# Recognition of a LysR-type helix-turn-helix protein by an antibody Fv

The target was an HTH lysR-type domain-containing protein from Sphingomonas, of which the sequence used may represent a single domain.

Target sequence: MDTERLRAFVALAEHGHFARAAHRLNITQPGLTKRIHALEAELGGALFDRQRQPAGVTPLGRLLLPQARRILSDIDALVDDARRAAAGEIGSLAIGFGL

Starting antibody Fv: VH: EVQLVESGGGLVQPGGSLRLSCAASGFTISDYYIHWVRQAPGKGLEWVARIEPEEGFTNYADSVKGRFTISADTSKNTAYLQMNSLRAEDTAVYYCARDDEETGPVGLDYWGQGTLVTVSS VL: DIQMTQSPSSLSASVGDRVTITCRASQDIDDDLAWYQQKPGKAPKLLIYSADSLQSGVPSRFSGSGSGTDFTLTISSLQPEDFATYYCQQGDIIPLTFGQGTKVEIK

In silico complex, binder last:
Amino acid sequence: MDTERLRAFVALAEHGHFARAAHRLNITQPGLTKRIHALEAELGGALFDRQRQPAGVTPLGRLLLPQARRILSDIDALVDDARRAAAGEIGSLAIGFGL
Amino acid sequence: EVQLVESGGGLVQPGGSLRLSCAASGFTISDYYIHWVRQAPGKGLEWVARIEPEEGFTNYADSVKGRFTISADTSKNTAYLQMNSLRAEDTAVYYCARDDEETGPVGLDYWGQGTLVTVSS
Amino acid sequence: DIQMTQSPSSLSASVGDRVTITCRASQDIDDDLAWYQQKPGKAPKLLIYSADSLQSGVPSRFSGSGSGTDFTLTISSLQPEDFATYYCQQGDIIPLTFGQGTKVEIK
Repeated sequence: MDTERLRAFVALAEHGHFARAAHRLNITQPGLTKRIHALEAELGGALFDRQRQPAGVTPLGRLLLPQARRILSDIDALVDDARRAAAGEIGSLAIGFGL
Repeated sequence: EVQLVESGGGLVQPGGSLRLSCAASGFTISDYYIHWVRQAPGKGLEWVARIEPEEGFTNYADSVKGRFTISADTSKNTAYLQMNSLRAEDTAVYYCARDDEETGPVGLDYWGQGTLVTVSS
Repeated sequence: DIQMTQSPSSLSASVGDRVTITCRASQDIDDDLAWYQQKPGKAPKLLIYSADSLQSGVPSRFSGSGSGTDFTLTISSLQPEDFATYYCQQGDIIPLTFGQGTKVEIK
């Protein structure tokens, strides 16, 4: 499981249209489709009903969507915390020497 | 018969502007992505930009972003590339090509014959 | 950006030879790869779409294979009209990127 596949899932669920979701992610529509299929294979079930326009989210997709959003939010927060810690480490080191 | 015809190339000074046209026939451009791909003399292919004409979504290579604008006029079945702030490294043959991305295949299935843009002081 | 690396940069072969050209992506692109042929002074021509599917009107001596990062174009029996430069292109992530090309010379 990787963040690209989760971002593809969330983007398609939020936008409902492959072209718009792909554009938001700066990837191609085939690229979006492959990421969705890979995630569905990993999870053992369909996340979207592709026979509808716009693409409908399946019951499994609706169940997992809030969790996928939370995971992505936590990943973004982790990266942001690391950047602040690196900046704070530089600042803490300077403060520590100044004691 | 599917056909793409580029026009508007020529000689231009650095900092100048040109507008390229890609006239399509045998298909409706709003059903496809339209791409511009360029080839500098003796060099390989470089993707430049694309447009999805129905929704108006566009993407650009970093080397041209902010300087080039791709557009389409579906009533004329024609795509355009507005090139501003031209540089010597923009010298190339410019091709337009189509892409049936929405049905899933990966590949630019039809290309025009290209139009030469020369940027020289 | 995804880098596409072709091998070899050029080759010479005789009519009737089996020729293989490889293309490597810097990351997994699944089957989102196309192959093109370009003859001097002409526009590129699509040969293979989606890694392994033969474009309509392309001779059956051309075939594509691969998935993920490693891809191959094969010409089963080289013909005099196959003198050209060949390019791979990834169609997974923006910006779209091409390999540097492989020049095939007929001996």

The site comprised the target's helical residues Ala19, Arg20, His23, Gln29, Pro30, Gly31, Lys34 and Arg35, with His17, Asn26, Ile27 and Thr28 in loops. Antibody residues are marked VH or VL, and unmarked residues belong to the target. Numbering is sequential along each chain and follows no antibody scheme.

All structures and binding outcomes here were computed, and none came from an assay. In each round, a script made a swap in the working design, the best so far, and the result was compared with that design.

## 1. VL Ile93Asp

VL Ile93, in CDR-L3, lightly brushed Asn26, Ile27, Thr28 and Arg35. With aspartate in its place, predicted affinity was far lower, and the starting design was retained. The variant could not be placed on the target with confidence, so its contacts were unknown. A charge may have been costly in this partly enclosed spot, where it would have to shed water.

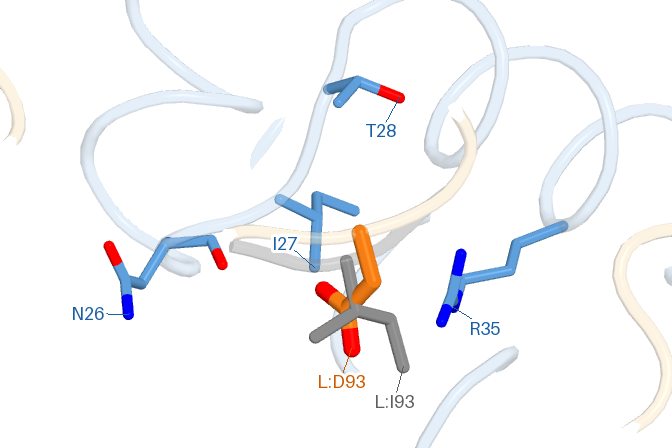
VL Ile93Asp with target Asn26, Ile27, Thr28 and Arg35, showing the old side chain in gray, the new one in orange and target residues in blue. Throughout, dashed lines are the polar contacts of just the one model drawn; only those that persist from model to model count as bonds in the text.

## 2. VH Tyr33Phe

VH Tyr33, in CDR-H1, formed a hydrogen bond to Gln29. The swap to phenylalanine was predicted to weaken binding and was dropped. The new ring only grazed Gln29. Because phenylalanine is tyrosine without its hydroxyl, the missing hydrogen bond was the likely cause.

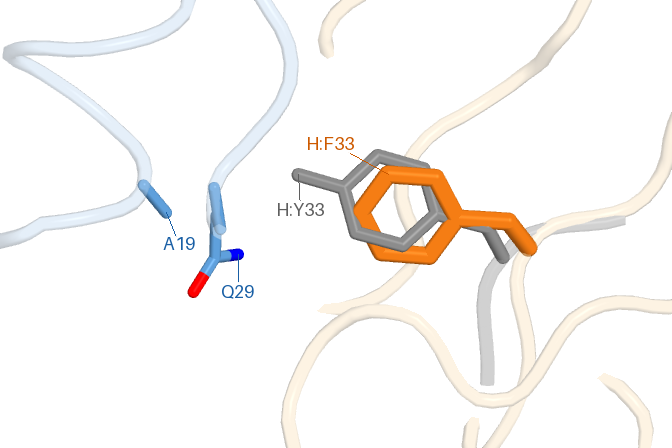
VH Tyr33Phe beside target Ala19 and Gln29.

## 3. VH Glu102Asn

Asparagine replaced VH Glu102, a CDR-H3 residue in marginal contact with Gln29. Predicted affinity was higher, and the variant became the working design. VH Asn102 formed a hydrogen bond to Gln29. Its shorter, neutral amide, able both to donate and to accept, probably met the glutamine more readily than the carboxylate had.

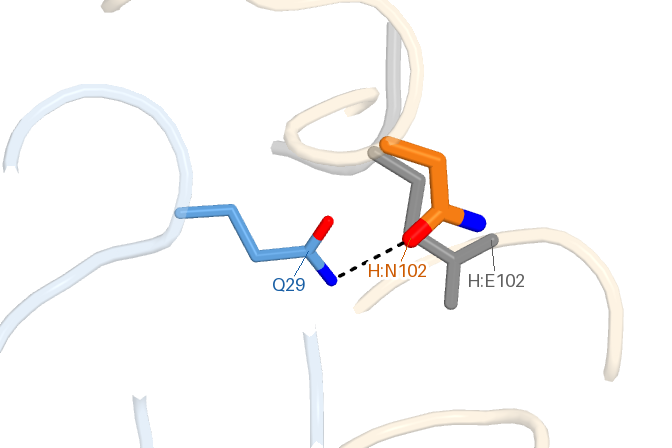
VH Glu102Asn beside target Gln29.

## 4. VH Asn59Ile

In CDR-H2, VH Asn59 lay just within reach of His23 and Asn26. Isoleucine here was predicted to weaken binding greatly and was discarded. No reliable model of the complex emerged. A branched hydrocarbon may have suited these polar neighbours poorly, although the faint original contacts did not explain so large a loss.

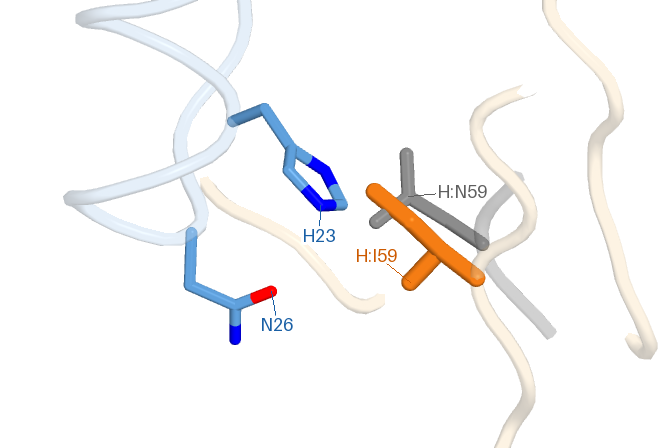
VH Asn59Ile with target His23 and Asn26.

## 5. VL Asp92Ser

VL Asp92, in CDR-L3, hydrogen-bonded to Thr28 through its backbone and formed a salt bridge with Arg35. Serine left predicted affinity essentially unchanged, and the working design kept aspartate.

Serine preserved the backbone bonds and replaced the salt bridge with a hydrogen bond to Arg35, while VH Asn102 lost its bond to Gln29. A small polar group apparently sufficed beside the arginine, even without a charge.

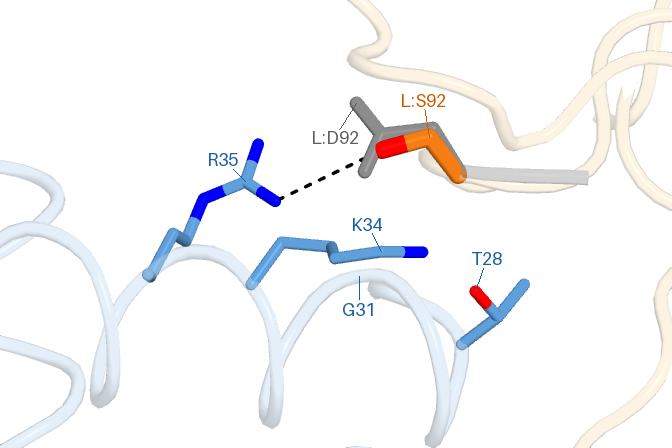
VL Asp92Ser among target Thr28, Gly31, Lys34 and Arg35.

## 6. VH Tyr33His

This round exchanged VH Tyr33, hydrogen-bonded to Gln29, for histidine. Predicted affinity was lower, so tyrosine stayed. Histidine, like phenylalanine, made only glancing contact with Gln29. Although it can form hydrogen bonds, its shorter side chain probably could not put a polar atom where the tyrosine hydroxyl had been.

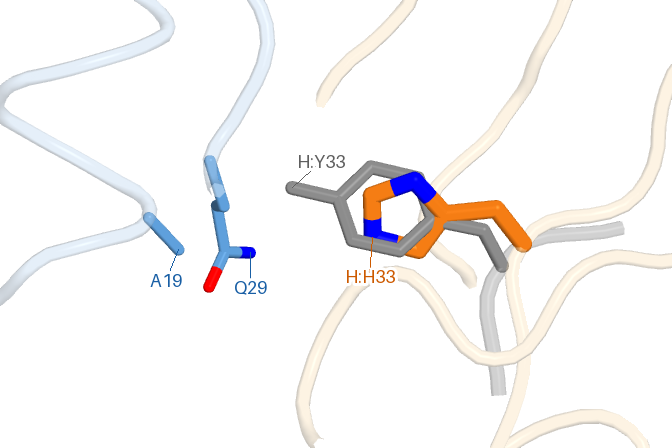
VH Tyr33His beside target Ala19 and Gln29.

## 7. VL Asp30Ile

VL Asp30, in CDR-L1, rested against Lys34, which also formed salt bridges with VL Asp31 and VL Asp32. The swap to isoleucine was predicted to weaken binding and was not kept. Isoleucine still lay against Lys34, so contact alone did not explain the loss. The aspartate may have added to the negative charge around the lysine without forming a salt bridge itself.

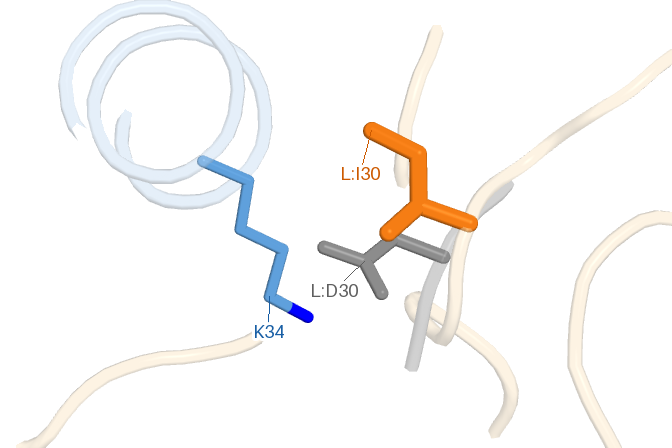
VL Asp30Ile next to target Lys34.

## 8. VH Gly104Lys

Lysine was introduced at VH Gly104, where CDR-H3 skimmed Pro30. The variant had lower predicted affinity and was set aside. The lysine found no lasting partner on the target. Its long, positive side chain may have been unwelcome near a basic surface, or may have disturbed the loop.

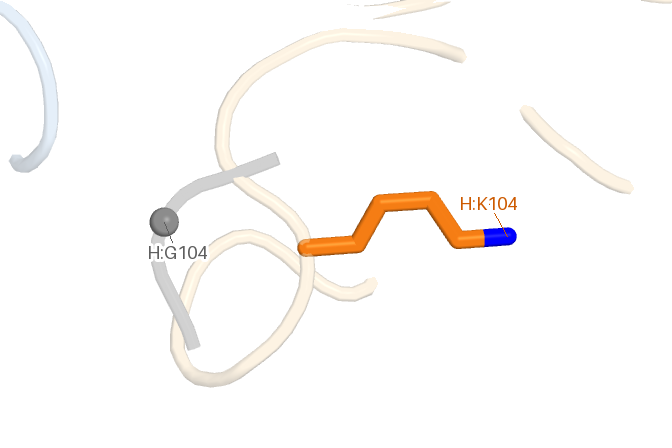
VH Gly104Lys, with the old binder laid onto the new pose and no target residue near enough to be drawn.

## 9. VH Asn59His

VH Asn59, at the fringe of His23 and Asn26, was changed to histidine. Predicted affinity fell, and asparagine was retained. The new ring nevertheless pressed against His23 and hydrogen-bonded to it, so the contacts did not account for the result. Together with round 4, this suggested that the position preferred a compact polar side chain to a bulkier one.

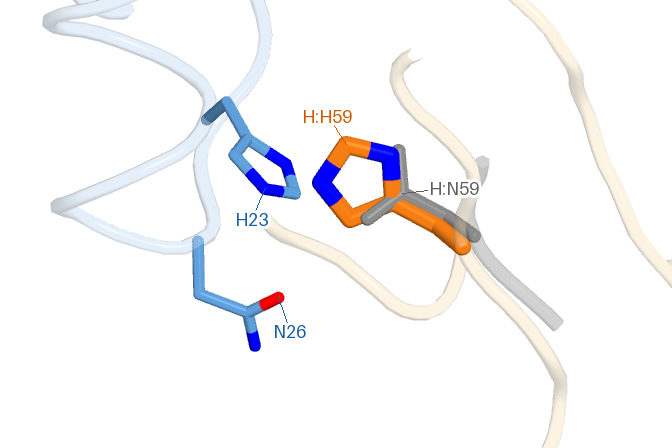
VH Asn59His with target His23 and Asn26.

## 10. VL Ile94Asn

VL Ile94, in CDR-L3, lay against Asn26 and Ile27, and its backbone hydrogen-bonded to that of Asn26. Asparagine was predicted to weaken binding, leaving the working design as it was. The backbone bond and the contact with Asn26 survived, but the packing against Ile27 did not. The fit between the isoleucines had probably been a useful hydrophobic contact.

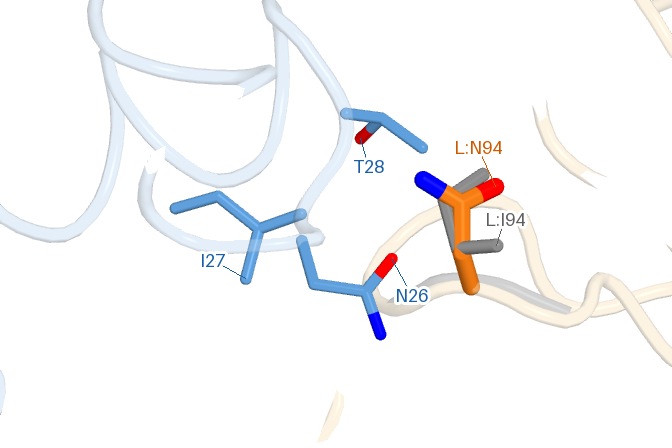
VL Ile94Asn beside target Asn26, Ile27 and Thr28.

## 11. VH Glu101Ile

VH Glu101, in CDR-H3, stretched along Thr28, Gln29 and Pro30 and hydrogen-bonded to the backbone of Gln29. With isoleucine, predicted affinity was much lower, and the swap was rejected. The modelled placement was too uncertain to assign contacts. A carboxylate can accept a hydrogen bond from an exposed backbone amide near the start of a helix, and losing that ability plausibly mattered here.

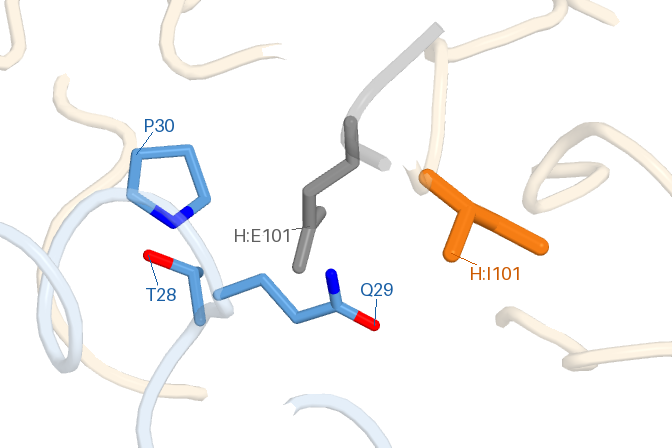
VH Glu101Ile with target Thr28, Gln29 and Pro30.

## 12. VL Ile94His

Histidine took the place of VL Ile94, which contacted Asn26 and Ile27 and bonded to the Asn26 backbone. This was predicted to weaken binding sharply, and isoleucine remained.

Histidine kept those interactions, added a hydrogen bond from its backbone to Asn26 and reached Thr28, so the contacts offered no explanation. Both replacements tried here were more polar than isoleucine, which suggested a cost for burying polar atoms, perhaps compounded by the shape of the ring.

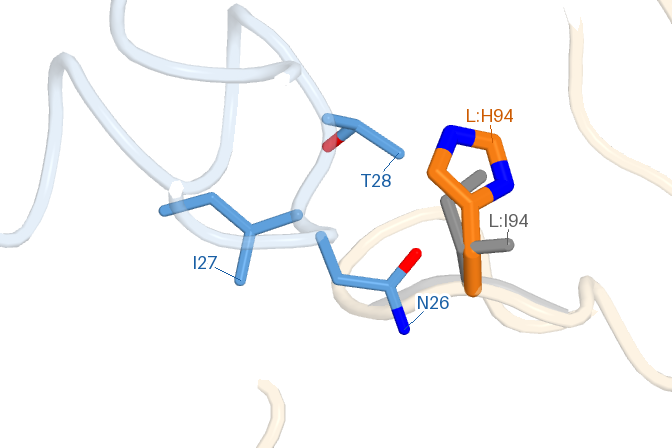
VL Ile94His beside target Asn26, Ile27 and Thr28.

## 13. VL Asp92Ile

VL Asp92, with its backbone bonds to Thr28 and salt bridge to Arg35, was swapped for isoleucine. Predicted affinity dropped steeply, and the variant went no further. It gave no trustworthy bound structure. Since serine had been tolerated, loss of charge alone was an unlikely cause. More probably, the branched, nonpolar side chain left Arg35 without a polar partner or crowded the backbone pairing with Thr28.

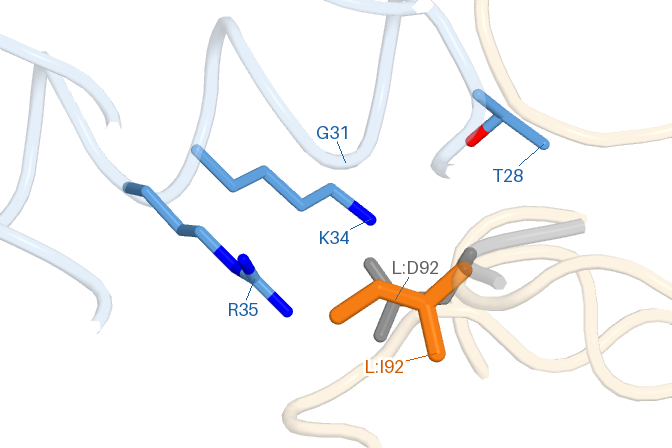
VL Asp92Ile among target Thr28, Gly31, Lys34 and Arg35.

## 14. VH Pro105Ser

VH Pro105, in CDR-H3, had no persistent contact with the target. The swap to serine was predicted to strengthen binding and joined VH Glu102Asn in the working design. Serine only brushed Pro30, while elsewhere VL Ile93 settled against Ile27. The benefit was probably indirect, with removal of the proline ring letting the loop adjust its shape.

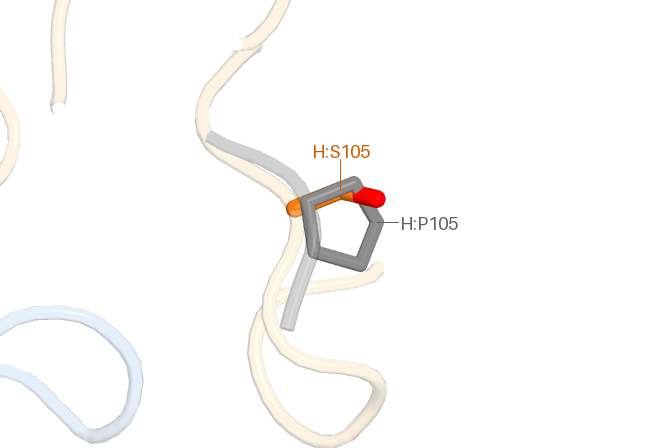
VH Pro105Ser, with no target residue near enough to be drawn.

## 15. VH Phe57Leu

VH Phe57, in CDR-H2, covered Ala19, Arg20 and His23 on one face of a helix. With leucine, predicted affinity was higher, and this swap too was carried forward.

Leucine covered the same residues. In addition, VH Glu55 came against His17 and the backbone of VH Thr58 hydrogen-bonded to His23, although VL Ile93 lost its packing with Ile27. The smaller hydrophobic side chain may have let CDR-H2 sit closer to the helix.

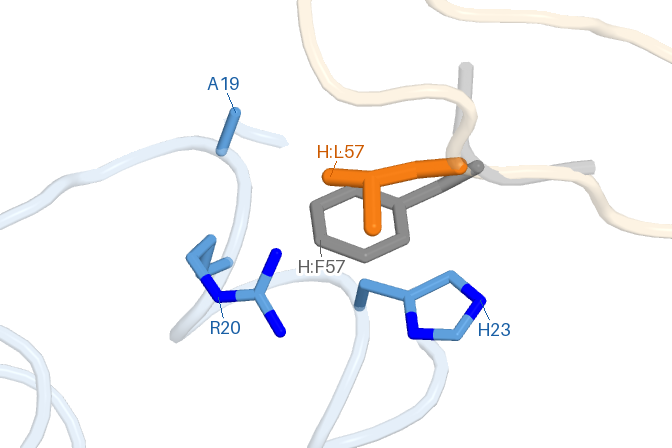
VH Phe57Leu with target Ala19, Arg20 and His23.

## 16. VH Glu101Leu

Leucine replaced VH Glu101, which spanned Thr28, Gln29 and Pro30 and bonded to the Gln29 backbone. A large loss of affinity was predicted, so glutamate stayed.

Leucine hydrogen-bonded to Gln29 through its own backbone but did not reproduce the packing. VH Arg50 gained a bond to the Ile27 backbone, whereas VH Glu55 left His17 and VH Asn102 lost its bond to Gln29. As in round 11, a hydrocarbon seemed unable to stand in for the carboxylate.

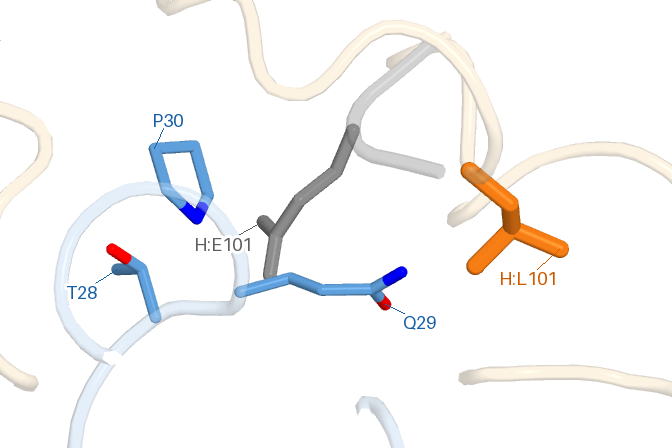
VH Glu101Leu with target Thr28, Gln29 and Pro30.

## 17. VH Gly104Asp

VH Gly104, in faint contact with Pro30, was changed to aspartate. Predicted affinity was about the same, and the working design kept glycine.

Aspartate grazed Thr33, Lys34 and His37. VH Thr103 gained packing against Phe18 and Gln29, and VH Arg50 bonded to the Ile27 backbone. Meanwhile, VH Glu55 left His17, and VH Glu101 lost its packing with Thr28 and its bond to the Gln29 backbone. These changes may have cancelled out. That aspartate fared better than lysine was consistent with the positive charge nearby.

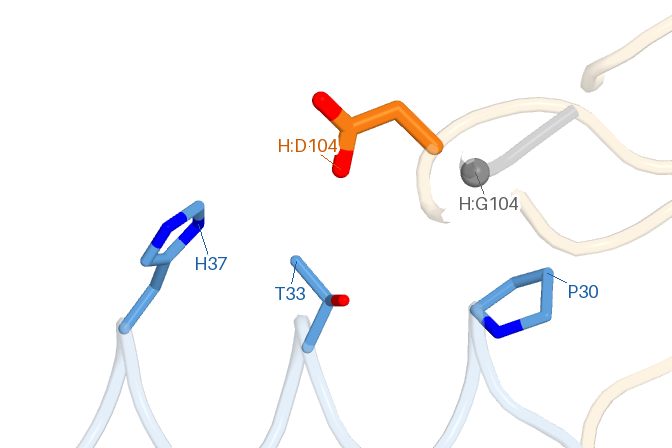
VH Gly104Asp with target Pro30, Thr33 and His37.

## The final design

The best design overall carried VH Glu102Asn/Pro105Ser/Phe57Leu, with VL unchanged. Its predicted affinity was far higher than that of the starting design, and its interface was modelled with confidence.

Final sequence: VH: EVQLVESGGGLVQPGGSLRLSCAASGFTISDYYIHWVRQAPGKGLEWVARIEPEEGLTNYADSVKGRFTISADTSKNTAYLQMNSLRAEDTAVYYCARDDENTGSVGLDYWGQGTLVTVSS VL: DIQMTQSPSSLSASVGDRVTITCRASQDIDDDLAWYQQKPGKAPKLLIYSADSLQSGVPSRFSGSGSGTDFTLTISSLQPEDFATYYCQQGDIIPLTFGQGTKVEIK

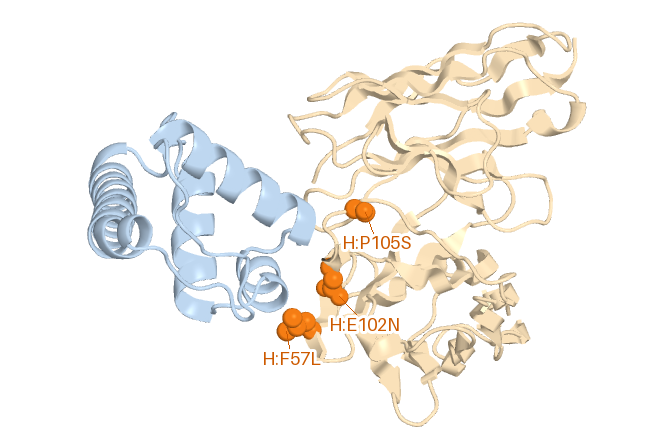
The whole final complex, with the target in pale blue, the binder in pale orange and the side chains that differ from the start as orange spheres.

## What this target wants from a binder

Around Gln29, the predictions favored precisely placed polar groups: the hydroxyl of VH Tyr33, the amide of VH Asn102 and the carboxylate of VH Glu101, directed at the target backbone. In CDR-H3, VH Val106 covered Pro30, serine was preferred to proline at VH 105, and glycine or aspartate served at VH 104.

The helical face of Ala19, Arg20 and His23 favored a medium-sized hydrophobic residue, VH Leu57, with compact, polar VH Asn59 nearby. In the final model, VH Glu55 also met His17 and formed a salt bridge with Arg20, and the VH Thr58 backbone bonded to His23.

For VL, the predictions favored keeping the aspartates at positions 30 to 32 around Lys34, although only the first was varied. The CDR-L3 backbone held Asn26 and Thr28, and the loop did best with aspartate or serine at VL 92 facing Arg35 and with isoleucines at VL 93 and 94.

The predictions argued most strongly against aliphatic replacements at VH 59, VH 101 and VL 92, aspartate at VL 93 and histidine at VL 94. They also disfavored losing the hydroxyl at VH 33, histidine at VH 59, lysine at VH 104, isoleucine at VL 30 and asparagine at VL 94. Added contacts alone did not reliably signal higher predicted affinity, so each side chain was best judged by how its size and polarity suited its surroundings.